# Mutations in a minibinder against a glutaredoxin family protein

The target was a glutaredoxin family protein from Gammaproteobacteria.

Target sequence: MLRVYGIKNCDTVKKSLKWLDKNEVAYEFIDVRQQPLQKETVSGWLQKLPAESLLNKRSTSWRNLSDEQKSVVDANAIAELVAEQPTLFKRPLVESGQAVHCGFNEKLWSERYL

Starting binder sequence: NFFQREFGYDVVETISFDGPKYYYVLYRDGDNLKIVFYDGIKNETEDIDSQDDLAQLMREFMNLLQ

A model of the two together, with the target as the first chain:
């Protein structure tokens, strides 16, 4: 059972869920705009992924951060930013057992989940 | 234009941020205007999959062009 975090109206998330349905991979989808993301959840992701792999620097949310906010390296502070502005994390974020991954790649997902 | 030479875009306008590391690029694709993200560190373009971001950026570009 995968846990998939994202925003329902994101094209990459839609593609990811369609792929999971097509391949009959069991998952729970968590829409972070409907179920507010807790700082503790993001802190847990940062224990398993580097912040560079998690942060969505192409988003307008990232562009709008101050230089001080963009310079934050403390995992606790990063987790707070991401929980407040969930468009700051790369979507979808997938929890698979103890592993955490960001983004959709059909070849990698086939190797990882099939 | 760098984006035309490197990627073949028919560039209309750009917005840069975080120094000149990142760009949003407005370009013409046939009869349509489209926006792509450029990562200057990776020297790669990436699609923007947030419809809210695309709508906001299009408004910004239109304001720049008037």
């Amino acid at each position: 059972m995968l846990r998939v975090y994202g925003i329902k109206n994101c094209d990459t998330v839609k593609k990811s869920l369609k792929w999971l349905d097509k391949n009959e991979v069991a998952y729970e989808f968590i829409d972070v705009r409907q179920q507010p993301l807790q700082k503790e959840t993001v802190s847990g992701w940062l224990q398993k992924l580097p912040a560079e792999s998690l942060l969505n620097k192409r988003s307008t949310s990232w562009r709008n951060l101050s230089d001080e906010q963009k310079s934050v390296v403390d995992a606790n502070a990063i987790a707070e930013l991401v929980a407040e502005q969930p468009t700051l994390f790369k979507r979808p974020l997938v929890e698979s057992g103890q592993a955490v991954h960001c983004g959709f790649n059909e070849k990698l997902w086939s190797e990882r989940y099939l | 234009n760098f984006f035309q030479r490197e990627f073949g875009y028919d560039v209309v306008e750009t917005i840069s941020f975080d120094g000149p590391k990142y760009y949003y690029v407005l370009y013409r694709d046939g009869d349509n205007l489209k926006i792509v993200f450029y990562d200057g560190i990776k020297n790669e373009t990436e699609d923007i999959d947030s419809q809210d971001d695309l709508a906001q950026l299009m408004r910004e570009f239109m304001n720049l062009l008037q």

All structures and effects on binding were predicted by computation, not measured.

## D18→E/F37→W/D52→Y

In the starting binder, loop residue D18 hydrogen-bonded to target W62 and formed a salt bridge with target K70. F37 lay against target R58, and D52 paired with target R33. Mutating all three was predicted to be highly damaging. No reliable complex emerged, so the cause was unclear, although each larger side chain may have disturbed an existing fit.

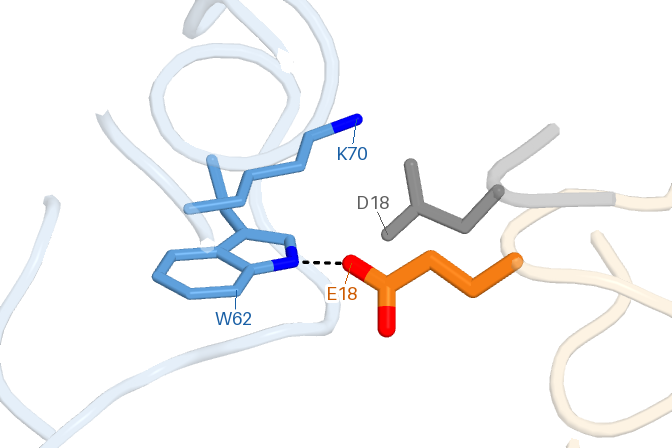
Binder D18→E beside target W62 and K70, with the old side chain gray, the new one orange and target residues blue. Throughout, dashed lines are the polar contacts of just the one model drawn; the text counts only contacts that most of the models share.

## I15→W/D49→I/Q51→N

Binder I15 only grazed target R63, while Q51 hydrogen-bonded to target D11. Loop residue D49 contacted target C10, D11 and T12 and formed a salt bridge with target R58. This variant was computed to be strongly unfavorable, and its placement was uncertain. Isoleucine cannot reproduce aspartate's polar side-chain contacts, a plausible cause that was not tested alone.

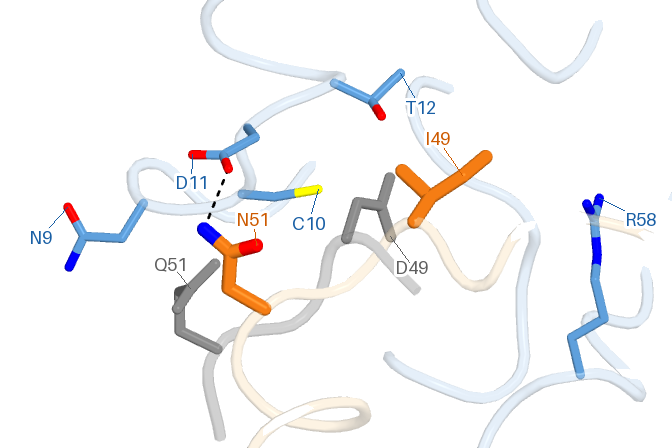
Binder D49→I/Q51→N with target N9, C10, D11, T12 and R58.

## F17→Y/D47→G/Q56→E

F17, on the binder's first strand, rested against target R63. Loop residue D47 hardly reached target R58, and Q56, on the second helix, lay against target T60. The combination was predicted to be advantageous and became the current lead.

Y17 kept its packing and added a hydrogen bond to the backbone of target K57. The G47 backbone bonded to target R58, while E56 bonded to target T60 and paired with target R63. Binder D49 shifted from target C10, D11 and T12 toward target N56, S59 and R91. The added polar contacts may have helped, but no single mutation could be credited.

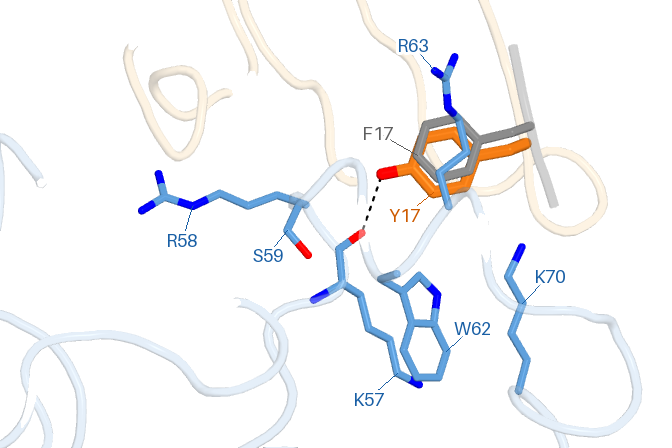
Binder F17→Y with nearby target residues, including K57 and R63.

## I15→D/G47→R/D53→L

Binder I15 sat at the edge of target R63, and G47 bonded through its backbone to target R58. D53, on the second helix, hydrogen-bonded to both the backbone and side chain of target T60. Replacing them was predicted to be very harmful, leaving no dependable binding mode. Leucine lacks aspartate's hydrogen-bond acceptors, and the new arginine may have repelled target R58.

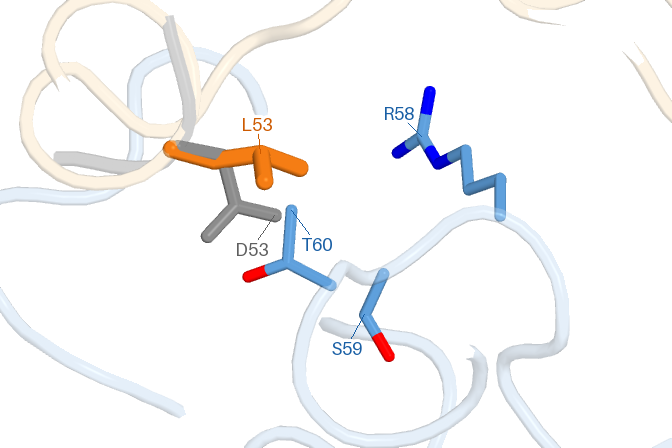
Binder D53→L overlaid on the earlier pose, with target R58, S59 and T60.

## F3→Y/Y17→F/E44→K

Binder F3 and E44 had no persistent target contacts, whereas Y17 engaged target K57 and R63. Relative to the current lead, the variant was computed to be strongly unfavorable. F17 retained the packing but lost the hydrogen bond, Y3 and K44 stayed off the interface, and binder D49 returned toward target D11 and T12. The missing hydroxyl may have contributed, but so could either accompanying mutation.

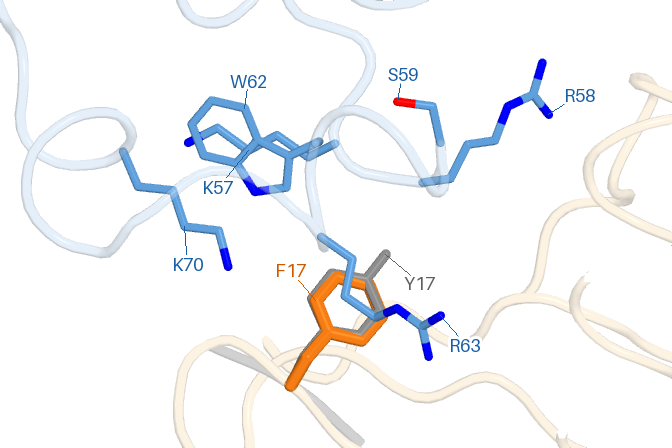
Binder Y17→F with nearby target residues, including K57 and R63.

## F3→Y

F3, on the binder's first helix and without a steady target partner, was next mutated alone. Tyrosine was predicted to be highly damaging, and the binder could not be placed reliably. Interface contacts did not explain this; the added hydroxyl may have disturbed the binder's own packing. This mutation could therefore have accounted for the preceding result.

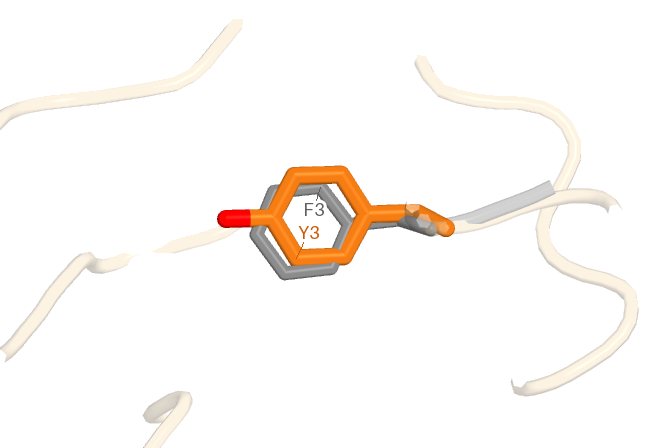
Binder F3→Y overlaid on the earlier pose, with no target residue close enough to draw.

## S50→F/E56→Q/N63→A

Binder S50, in a loop, and N63, on the second helix, made no lasting target contact, while E56 engaged target T60 and R63. These mutations were together predicted to be helpful, and the variant became the current lead.

F50 packed against target N9 and T87, and A63 remained off the interface. Q56 still touched target T60 but lacked glutamate's hydrogen bond and salt bridge. Binder D49 again bonded to target D11 and T12, leaving target N56, S59 and R91. Surface buried by the new ring plausibly outweighed the losses.

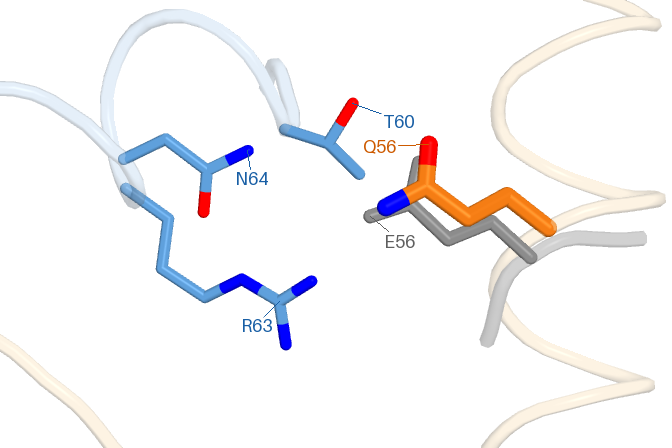
Binder E56→Q with target T60, R63 and N64.

## I15→V/Y24→F/F50→M

Y24, on the binder's second strand, hydrogen-bonded to the backbone of target R58, S59 and T60 and leaned on target R63. Binder I15 brushed that same R63, and F50 covered target N9 and T87. The variant was predicted to be very harmful and gave no credible complex. Loss of the Y24 hydroxyl was a likely contributor, though inseparable from the other changes.

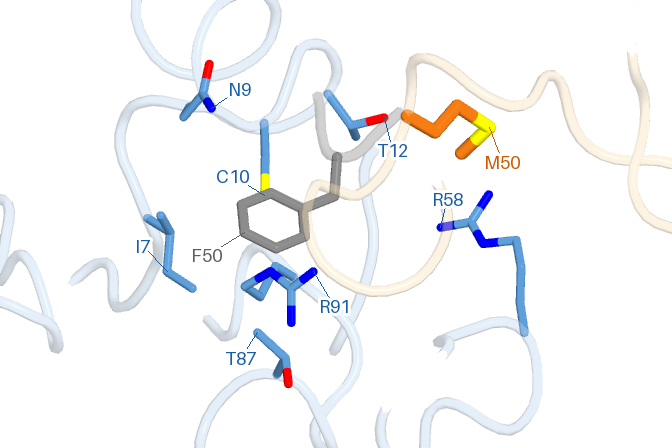
Binder F50→M overlaid on the earlier pose, with target residues including I7, N9 and T87.

## I15→V/D18→N/Q56→M

Binder I15 was peripheral to target R63, D18 held target W62 and K70, and Q56 touched target T60. Changing all three was computed to be strongly unfavorable, with no well-defined pose. Neutral asparagine would forfeit the salt bridge to target K70, which may explain part of the decline.

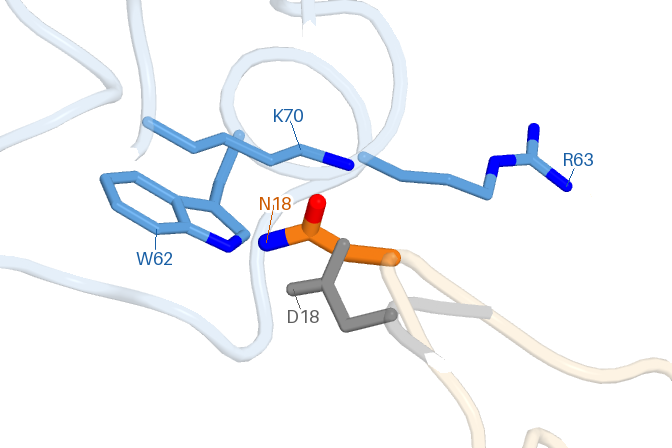
Binder D18→N overlaid on the earlier pose, with target W62, R63 and K70.

## G47→P

Binder G47 contacted target R58 through a backbone hydrogen bond. Proline here was computed to be favorable and was carried into the current lead. The bond persisted, binder E46 and D49 lost some packing, and binder K42 no longer sat near the like-charged target K90. Proline may have stiffened the loop in a suitable shape, with reduced repulsion possibly also helping.

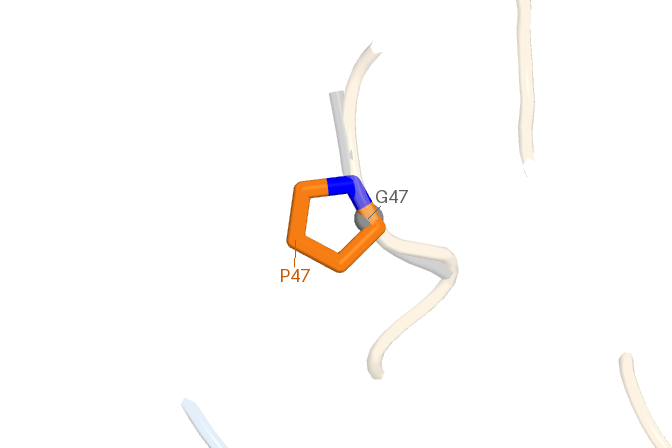
Binder G47→P, with no target residue close enough to draw.

## L57→E

L57, on the binder's second helix, packed against target T60. Glutamate was predicted to be severely damaging, and no trustworthy pose remained. This single mutation suggested that the site needed nonpolar packing, since burying a charge without a partner is costly.

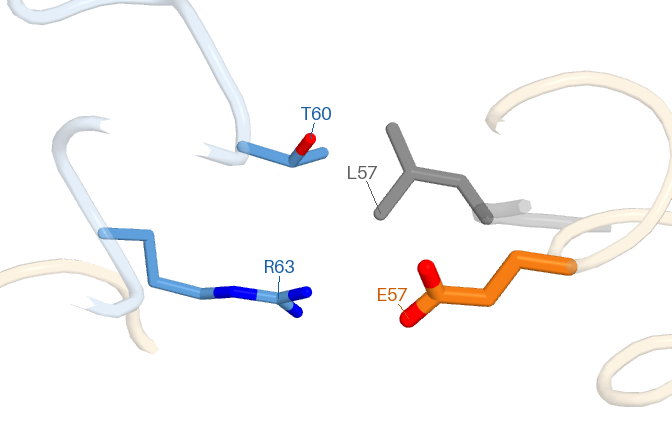
Binder L57→E overlaid on the earlier pose, with target T60 and R63.

## Y17→F/L57→T/E60→D

Binder Y17 engaged target K57 and R63, L57 touched target T60, and E60 formed a salt bridge with target R63. Trimming these side chains was predicted to be very harmful. The complex was too uncertain to interpret, but the smaller residues may have fallen short of their partners.

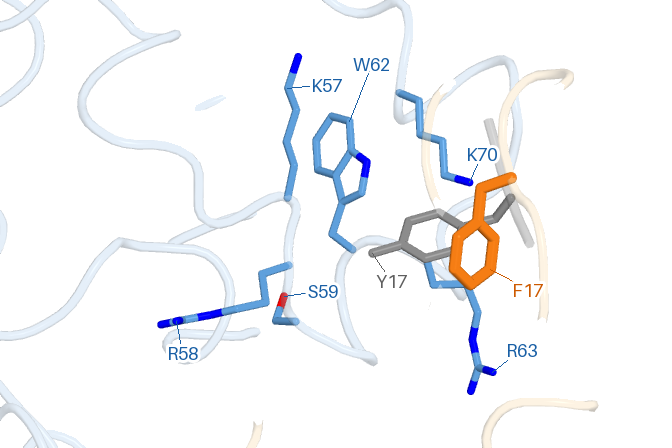
Binder Y17→F overlaid on the earlier pose, with target residues including K57 and R63.

## F37→W/Q56→I/L57→R

Binder F37 lay against target R58, while Q56 and L57 met target T60, with Q56 also hydrogen-bonding to it in the current lead. The variant was computed to be strongly unfavorable and lacked a reliable pose. Charge at binder position 57 was again a possible cause, as was crowding by tryptophan.

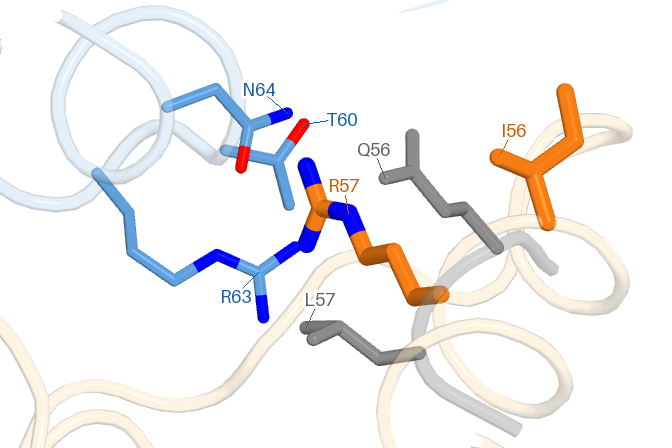
Binder Q56→I/L57→R overlaid on the earlier pose, with target T60, R63 and N64.

## F50→D

In the current lead, F50 rested on target I7 and T87. Aspartate in its place was predicted to be harmful. D50 gained a salt bridge with target R91, but the ring's packing disappeared, as did hydrogen bonds from binder D49 to the target T12 backbone and from binder Q56 to target T60. Nonpolar coverage of this patch appeared to be worth more than an ion pair.

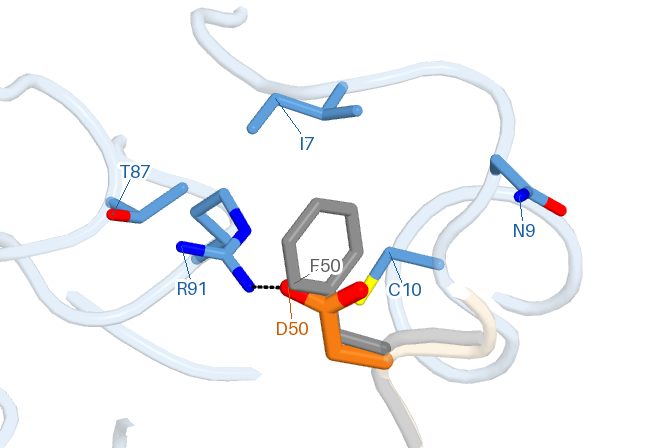
Binder F50→D with target I7, N9, C10, T87 and R91.

## Y17→F/E46→D/F50→D

Binder Y17 bonded to the target K57 backbone, E46 paired with target R58, and F50 covered target I7 and T87. The combination was computed to be unfavorable. F17 lost the hydrogen bond, the shorter D46 scarcely reached target R58, and D50 again paired with target R91. Because F50→D alone fared similarly, any added cost of the other mutations was unresolved.

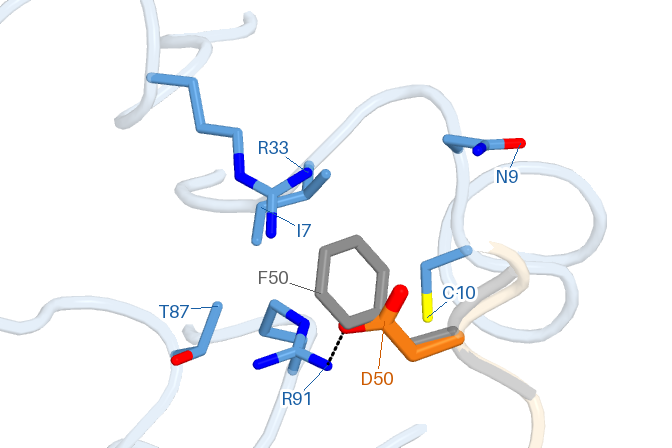
Binder F50→D with target I7, N9, C10, R33, T87 and R91.

## P47→T/F50→S/Q56→E

Binder P47 bonded through its backbone to target R58, F50 lay on target I7 and T87, and Q56 engaged target T60. This variant was predicted to be highly damaging. T47 lost the backbone bond, S50 made no steady contact, and binder D49 released target D11. E56 added a hydrogen bond to target N64 and a salt bridge with target R63, apparently too little to offset the loosened loop.

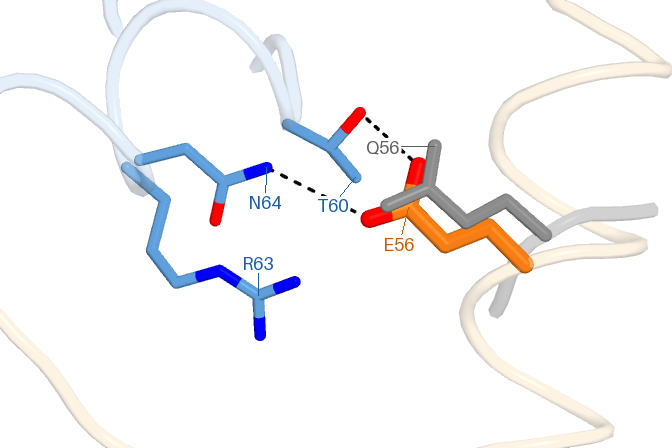
Binder Q56→E with target T60, R63 and N64.

## D49→N/D53→H/L57→T

Binder D49 linked target D11, T12 and R58, while D53 and L57 both met target T60. Their replacement was computed to be strongly unfavorable, and the binder's position became uncertain. Removing both carboxylates and shrinking the leucine may have weakened two parts of the interface at once.

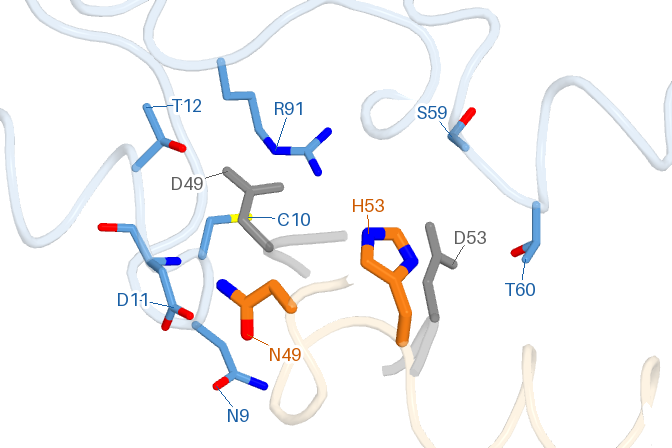
Binder D49→N/D53→H overlaid on the earlier pose, with target residues including D11, T12 and T60.

## F17→Y/D47→P/S50→F/N63→A

The best design overall arose at the G47→P step and carried these four net mutations. It was computed to be far more favorable than the start, with a confidently predicted interface.

Final binder sequence: NFFQREFGYDVVETISYDGPKYYYVLYRDGDNLKIVFYDGIKNETEPIDFQDDLAQLMREFMALLQ

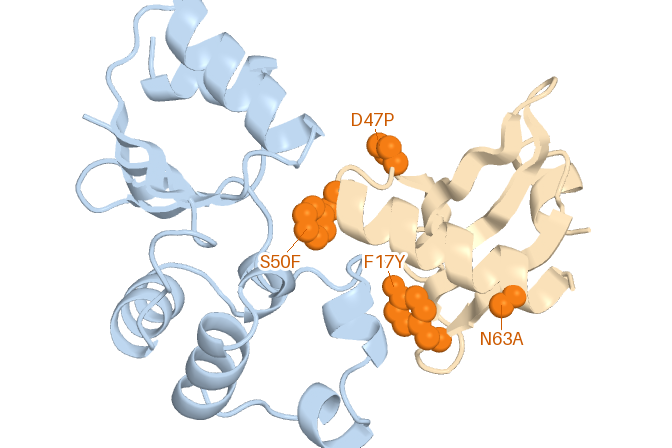
The final complex, with the target pale blue, the binder pale orange and side chains that differ from the start as orange spheres.

## What the predictions favored

The predictions favored a binder that gripped the target's K57–R63 segment. Binder tyrosines 17 and 24 offered hydroxyls to its backbone and rings to target R63, while binder Y22 and F37 packed against target K57 and R58, respectively. Acidic binder residues met the target's positive charges: D18 at K70, E46 and D49 at R58, and E60 at R63. Target T60 was suited by hydrogen bonds from binder D53 and Q56 beside a nonpolar L57.

Single mutations gave the clearest evidence, supporting proline over glycine at binder position 47, phenylalanine over aspartate at 50, and leucine over glutamate at 57. The predictions argued against trading nonpolar packing for charge and, less directly, against altering binder D18, Y24, D49 or D53. They also favored keeping binder F3, even though it lay outside the interface.